Side-chain swaps in a minibinder against an FCP1 homology domain

The target was an FCP1 homology domain-containing protein from Pseudomonadota, or possibly one domain of it: MNPSILFLDFDGVLHPVGGASSAGLFCRLPLFESLLREPEFLQVSIVITSTWREVYPLDRLLALFSLDIRPRVIGTTPVHKDEDRSFVRYREICAWLKIHPEVKRWVIVDDAVDQFPSDKRANLVCTDPWIGLESESLHALRQRLSDNPDKSAAAQIPLPL

The starting design was a 94-residue minibinder: MSEEEREELEHFFIYVLDRIRRKPEGSSARRILEALENGDEDELDDEDYEELEKILDEAADEFFNGESFSSDKKEKKKSVISNFKDLKKEFINQ

A model of the two together, with the target as the first chain:
């Protein structure tokens, strides 16, 4: 079964943090949307994790996306305000998953690797914050969204005679 | 200020929040984030204010694409601090 949910950050993903002036905002969004339009990924829905969700309501965030993609952006993660603020991004994703137990496989796209415990990064596609999504990270994202196990790990297992 | 200038400050504010959230757990950045979200700036100690100043300096250098000379940068940073409280109030009033 392919992942059905993609948790999407904005800063450092859809635009570089170092070029986040008004002219550069969301400059990587067309590349991301092109990936979402590939036939094998049409079932993927988007849940927004970005700090932008703390400032703007969902309907304003939807306006950033192309009209065909907007119905696939189904919500935002809860804003985590508990006393334990460790790994805030990870905890917010877990809170969303707790109330959506039907979701079995997901992918996370984020540049802030330190927001995820070191043993909880299996579903993370980590971008370079100074670049955002580009050819290498989009390739990694395709691999994580595919229902194919890592063949290199399987090929390393010796077969005794 | 113009609508465009206000939107730029809002986007810069979002960028600063994102920078704070990227700091390690248990750092001054966590205390800063909690105080800003709750409106409890009085809970910040001198080390917290030093860290906030560093975060704002770094964020301004990155966001404004290296537009850095002392007077203009200082005024933009002061504006962000002043608007930081007002933008937080707007979150509550949505």
């Amino acid at each position: 079964m392919n992942p059905s949910i993609l948790f999407l950050d904005f800063d450092g993903v859809l635009h570089p943090v170092g070029g986040a002036s008004s002219a550069g905002l969301f400059c990587r969004l067309p590349l991301f949307e092109s990936l979402l339009r590939e036939p094998e990924f049409l079932q993927v829905s988007i849940v927004i994790t970005s700090t932008w969700r703390e400032v703007y309501p969902l309907d304003r965030l939807l306006a950033l996306f192309s009209l065909d993609i907007r119905p696939r952006v189904i919500g935002t993660t809860p804003v985590h305000k508990d006393e334990d603020r460790s790994f805030v991004r990870y905890r917010e994703i877990c809170a969303w998953l707790k109330i959506h137990p039907e979701v079995k496989r997901w992918v996370i796209v984020d540049d802030a690797v330190d927001q995820f415990p070191s043993d909880k990064r299996a579903n993370l596609v980590c971008t370079d914050p100074w670049i955002g999504l580009e050819s290498e990270s989009l390739h990694a994202l395709r691999q994580r969204l595919s229902d194919n196990p890592d063949k290199s790990a399987a090929a390393q297992i010796p077969l005794p005679l | 200020m113009s609508e465009e200038e206000r939107e730029e400050l809002e986007h810069f504010f979002i960028y600063v929040l994102d920078r704070i959230r990227r700091k390690p757990e248990g750092s001054s950045a966590r205390r800063i984030l909690e105080a800003l979200e709750n409106g409890d700036e009085d809970e910040l100690d001198d080390e917290d204010y030093e860290e906030l100043e560093k975060i704002l300096d770094e964020a301004a250098d990155e966001f404004f694409n290296g537009e850095s000379f002392s007077s203009d940068k200082k005024e933009k940073k002061k504006s962000v601090i002043s608007n930081f409280k007002d933008l937080k109030k707007e979150f509550i009033n949505q």

The site combined a helical patch of the target, including Thr51, Trp52, Val55 and Tyr56, with several loops. These carried the acidic Asp9, Asp11 and Asp111, a run of small residues from Val17 to Ser21, and mixed charges from Lys81 to Arg85. The binder's first helix lay across the patch and reached the aspartates, with its second and third helices meeting the loops. All structures and binding effects described here were computed, and only experiments could confirm them.

The first candidate carried E10R, and the modelled complex seemed about as tightly bound as the starting one. Binder Glu10, in the first helix, had hydrogen-bonded to target Tyr56, which arginine only grazed. That bond appeared dispensable in this setting, and the starting design remained the current lead.

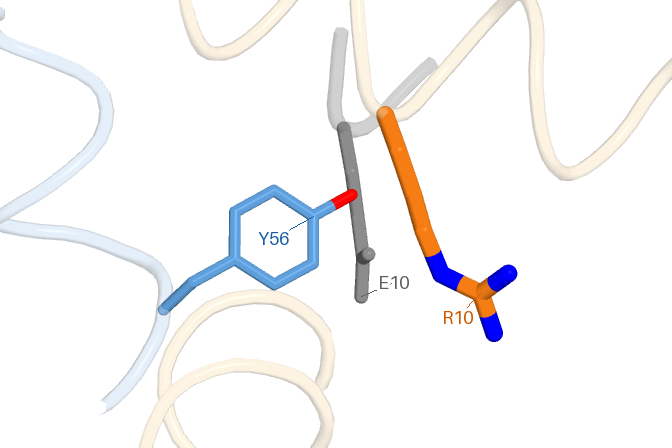
E10R beside target Tyr56, with the old side chain in gray, the new one in orange and target residues in blue. The close-ups each come from a single predicted structure, whose polar contacts are dashed; the text goes by what most predictions agree on, which may be fewer bonds.

After I14V and L17V, predicted binding remained comparable. In the first helix, Ile14 had rested against target Thr51, Trp52, Val55 and Tyr56, and the shorter valine reached all but Tyr56. Val17 met target Thr51 as leucine had. The patch seemed to tolerate these smaller branched side chains, but neither swap was kept.

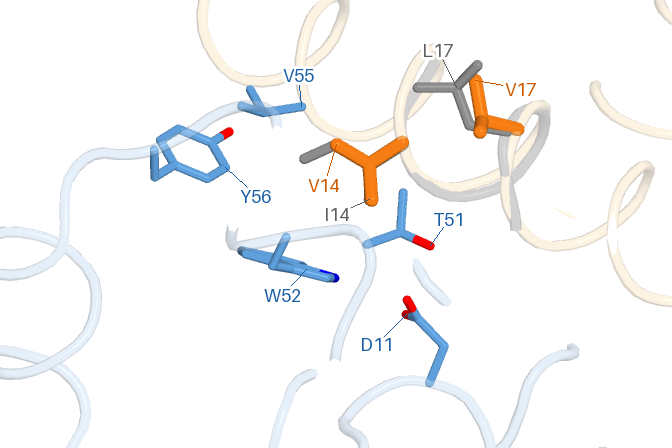
I14V and L17V with target Asp11, Thr51, Trp52, Val55 and Tyr56.

With I14M and F63L in place, computed binding was weaker than for the current lead. Binder Ile14 had covered the helical patch, and Phe63, in the third helix, had leaned on target Ala20. The candidate could not be placed reliably on the target, so no new contacts could explain the loss or assign it to either swap.

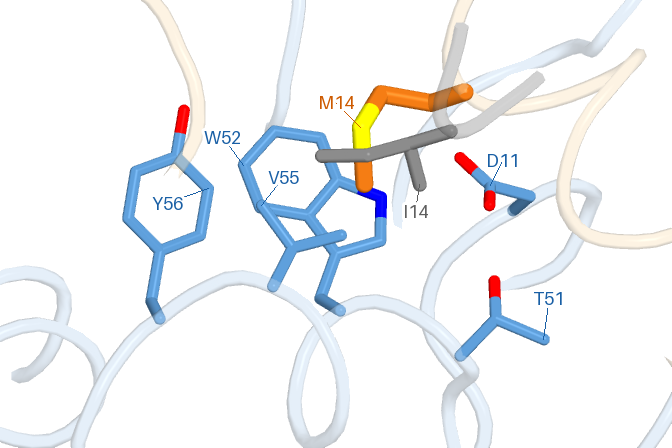
I14M with target Asp11, Thr51, Trp52, Val55 and Tyr56.

If E34K and N65Y went ahead, the prediction was that the current lead would be outperformed. Glu34, in the second helix, had lain against target Arg85, whereas Lys34 formed a salt bridge with target Glu83. Binder loop position 65 stayed peripheral, brushing target Gly18 as asparagine and Gly19 as tyrosine. The new charge pair was the more obvious explanation, though neither swap was tested alone. Both were carried forward.

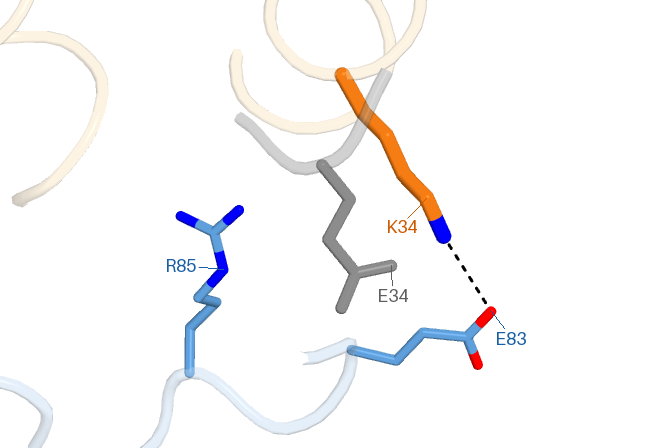
E34K with target Glu83 and Arg85.

The candidate with Y15P and E62R, set against this new lead, was predicted to be a far weaker binder. Binder Tyr15 had contacted target Val17 and Ala20, while Glu62 had rested on target Trp130 and shared a backbone hydrogen bond with Gly19. No dependable bound arrangement emerged. Proline lacks the amide hydrogen that a helix needs and may have distorted the first helix, but the charge reversal in the third could also have contributed.

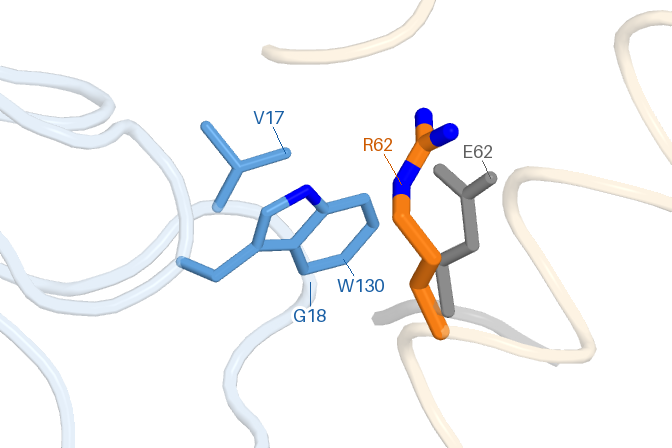
E62R with target Val17, Gly18 and Trp130.

With R21S, the modelled complex seemed more loosely bound. Arg21, in the first helix, had formed a salt bridge with target Glu54, despite lying near the target's positive Lys81 and Arg85. Serine only skimmed the surface, and the bridge from binder Glu10 to target Arg60 also disappeared. The lost attractions probably outweighed any relief from repulsion.

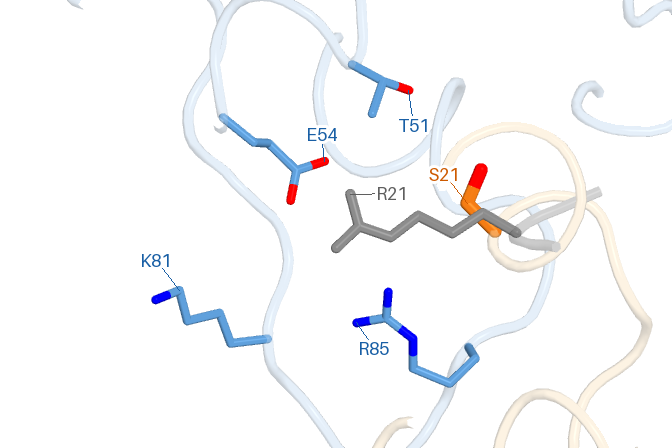
R21S with target Thr51, Glu54, Lys81 and Arg85.

Predicted binding deteriorated after F63V. In the current lead, Phe63 lay against target Ala20 and Ser21 and made backbone hydrogen bonds with them. Valine made only glancing contact with that loop, and the first helix lost contacts with target Trp52, Val55 and Asp9. The large ring may have held the two backbones in position to pair.

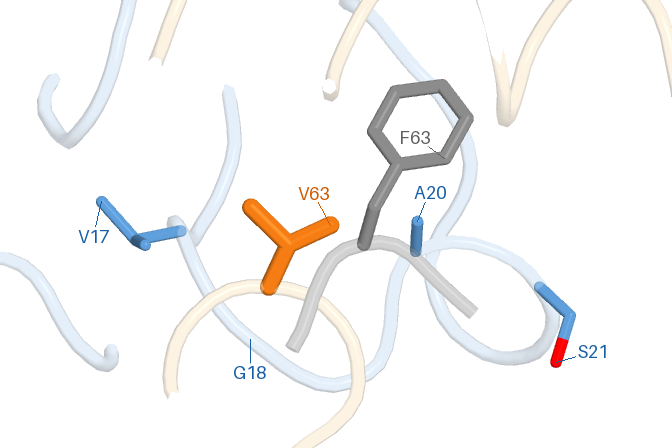
F63V with target Val17, Gly18, Ala20 and Ser21.

With E7D in place, binding was computed to be weaker than for the current lead. Glu7, early in the first helix, only just reached target Arg60, and the shorter aspartate found no lasting partner. Distant contacts also vanished, including the salt bridge from binder Arg22 to target Asp9. The faint local contact did not readily explain the result.

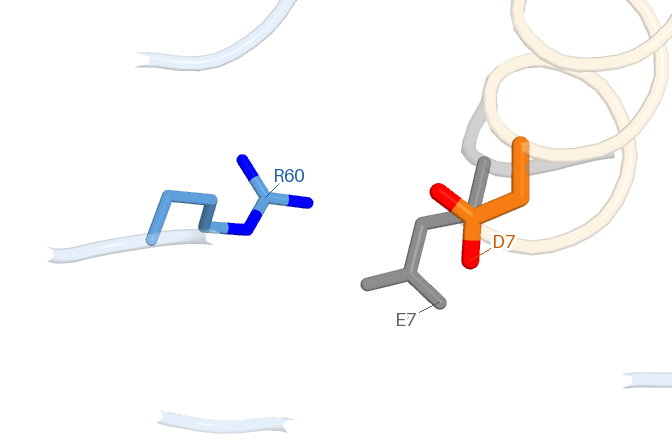
E7D with target Arg60.

If R22K went ahead, the current lead was expected to be outperformed by a wide margin. Arg22, in the first helix, already formed salt bridges with target Asp9 and Asp111. Lysine kept them, hydrogen-bonded to the backbone of target Asp11 and settled against Asp111 and Ala112. Binder His11 also gained a hydrogen bond to target Tyr56.

Since the charge was unchanged, lysine's compact tip probably fitted this acidic cluster better than arginine's broad, flat group. The gain came despite like charges lying close, with binder Lys22 near target Arg89 and binder Asp18 near target Asp9. R22K joined E34K and N65Y in the current lead.

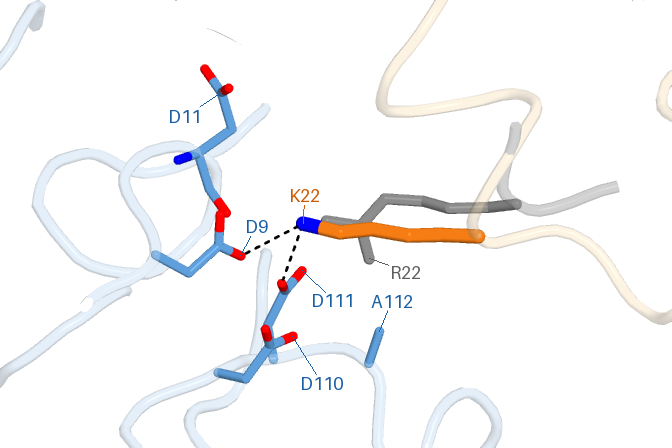
R22K with target Asp9, Asp11, Asp110, Asp111 and Ala112.

Set against that lead, the candidate with Y15L and E67V was a far weaker binder in the prediction. Tyr15 had nestled against target Val17 and Ala20 and hydrogen-bonded to the Val17 backbone, while Glu67, in a binder loop, had hydrogen-bonded to target Ser21. Neither new side chain could make such bonds, and neither held a stable contact. This pair alone could not show which loss mattered more.

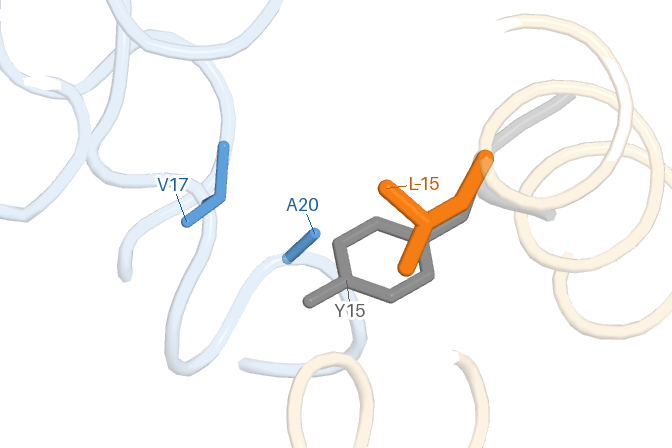
Y15L with target Val17 and Ala20.

With E58D and I92M, the modelled complex seemed about as tightly bound as before. Position 58, in the third helix, had no persistent contact with either side chain, and position 92, in the fourth, only grazed target Lys81 in both forms. Conservative swaps at the fringe apparently changed little, and these were not kept.

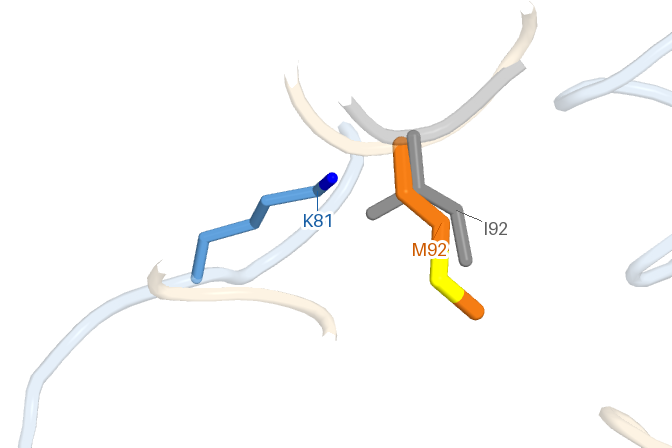
I92M with target Lys81.

After Y15L alone, predicted binding deteriorated sharply. Leucine scarcely reached target Val17 and gave up both the hydrogen bond to its backbone and the contact with Ala20. A new salt bridge from binder Asp18 to target Arg89 did not compensate. This swap was thus damaging without E67V, suggesting that the loop needed tyrosine's reach, ring or hydroxyl beyond simple hydrophobicity.

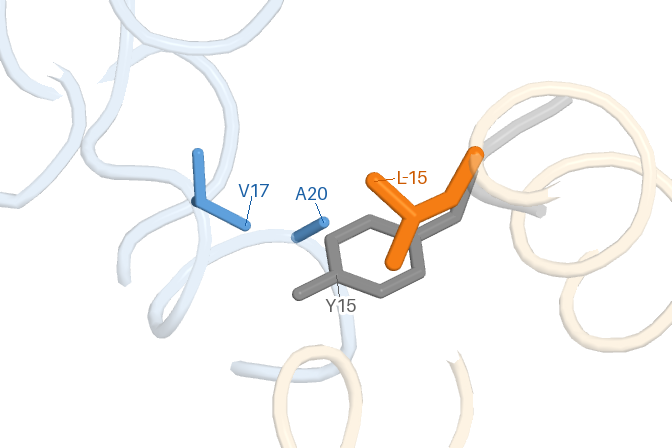
Y15L as a single swap, with target Val17 and Ala20.

With F64L in place, computed binding was far weaker than for the current lead. Phe64, in the third helix, had pressed against target Ser21, which leucine hardly touched, and binder His11 lost its hydrogen bond to target Tyr56. The penalty was large for so small a local change. The ring may also have braced the binder's own fold, though the interface contacts could not establish that.

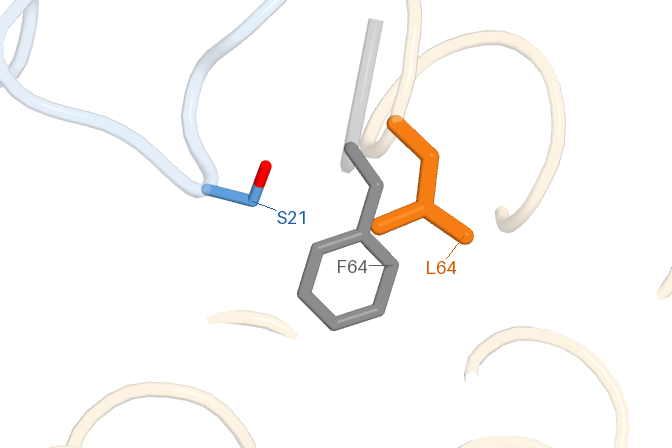
F64L with target Ser21.

If I14L and Y65L went ahead, the current lead was expected to remain the better binder. Leu14 met the same target patch as isoleucine, and Leu65 stayed at the edge of target Gly18 and Gly19. However, binder Leu17 and Asp18 lost their contacts with target Thr51, as did the hydrogen bond from binder His11 to target Tyr56 drop out. Different branching at position 14 might have nudged the first helix, but the swaps were not tested separately.

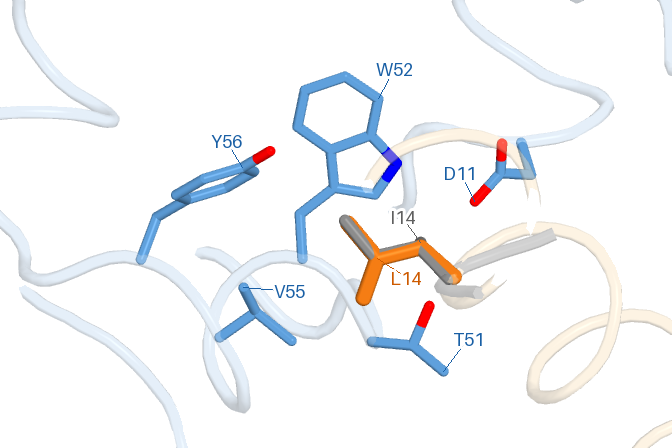
I14L with target Asp11, Thr51, Trp52, Val55 and Tyr56.

The candidate with Y15L and E62V, compared with the current lead, was predicted to be a far weaker binder. Leu15 held none of tyrosine's contacts with target Val17 and Ala20. Val62 kept the backbone bond to target Gly19 and the contact with Trp130, and also reached Val17. Because Y15L was already very costly alone, this result said little about E62V.

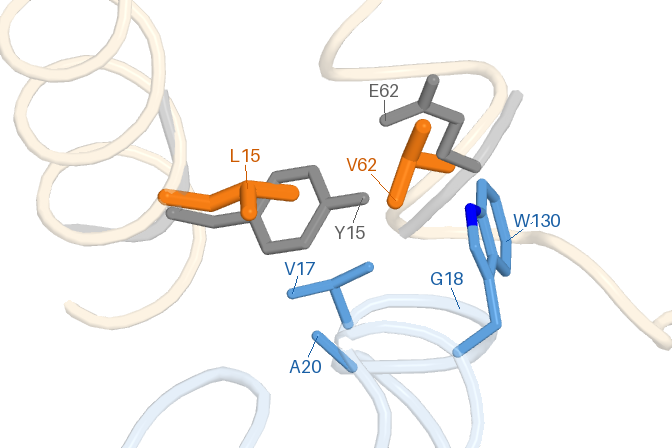
E62V and Y15L with target Val17, Gly18, Ala20 and Trp130.

With E10I and E62V, the modelled complex seemed much more loosely bound. Ile10 lost glutamate's hydrogen bond to target Tyr56 and only brushed the helical patch. Val62 lay against target Val17 and Trp130 but lacked the backbone bond to Gly19, and binder Tyr15 lost its bond to target Val17. Added hydrophobic surface apparently did not replace these polar links, though the pair left each swap's share unclear.

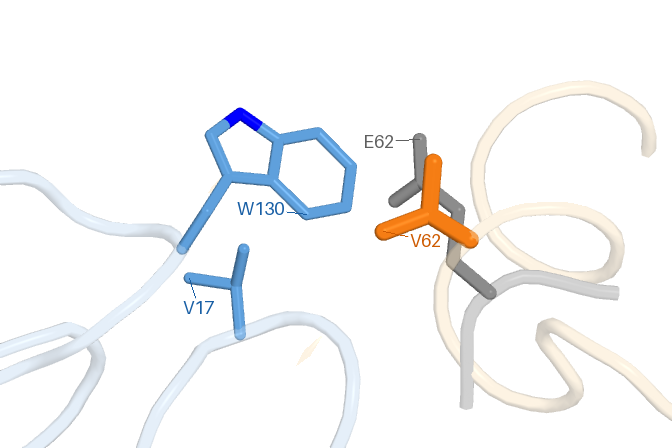
E62V with target Val17 and Trp130.

After E62V alone, predicted binding deteriorated greatly. Valine again touched target Val17 and Trp130, but the binder shifted on the target and the backbone bond to Gly19 disappeared. Binder Tyr15 also lost its hydrogen bond to target Val17 and its contact with Ala20. Valine branches close to the backbone and suits helices less well than glutamate, so it may have disturbed how the third helix met the loop.

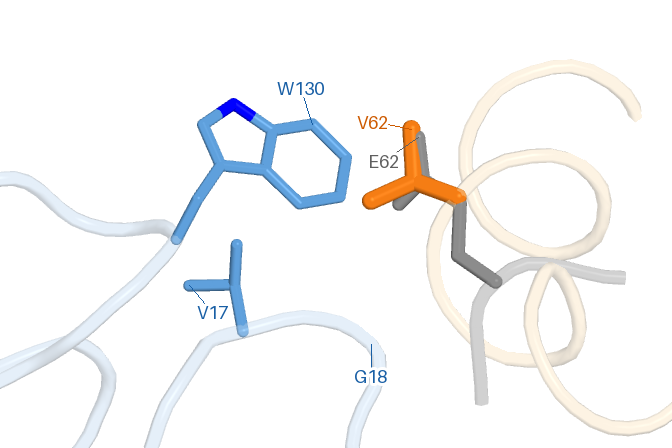
E62V as a single swap, with target Val17, Gly18 and Trp130.

The best design overall carried R22K, E34K and N65Y. Its interface was modelled with confidence, and it was predicted to bind far better than the starting design.

Its sequence was: MSEEEREELEHFFIYVLDRIRKKPEGSSARRILKALENGDEDELDDEDYEELEKILDEAADEFFYGESFSSDKKEKKKSVISNFKDLKKEFINQ

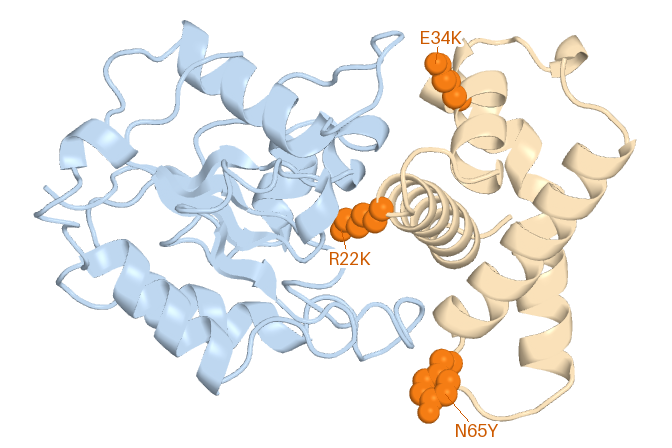
The whole final complex, with the target in pale blue, the binder in pale orange and the side chains that differ from the start as orange spheres.

Against this target, the predictions favored well-placed positive side chains on the binder. The clearest case was lysine rather than arginine at position 22, facing target Asp9 and Asp111. Arg21 was preferred to serine opposite target Glu54, and Lys34 paired with target Glu83, although its benefit was seen only together with Tyr65. On the helical patch, isoleucine at binder position 14 served well and valine was tolerated, while methionine and leucine appeared only in paired swaps that fared worse.

Along the target loop from Val17 to Ser21, the predictions favored keeping the binder's aromatic Tyr15, Phe63 and Phe64, along with Glu62 beside target Trp130. They argued against replacing those rings with smaller aliphatic side chains, putting valine at position 62 or shortening Glu7, and they offered no reward for the conservative swaps at peripheral positions 58 and 92.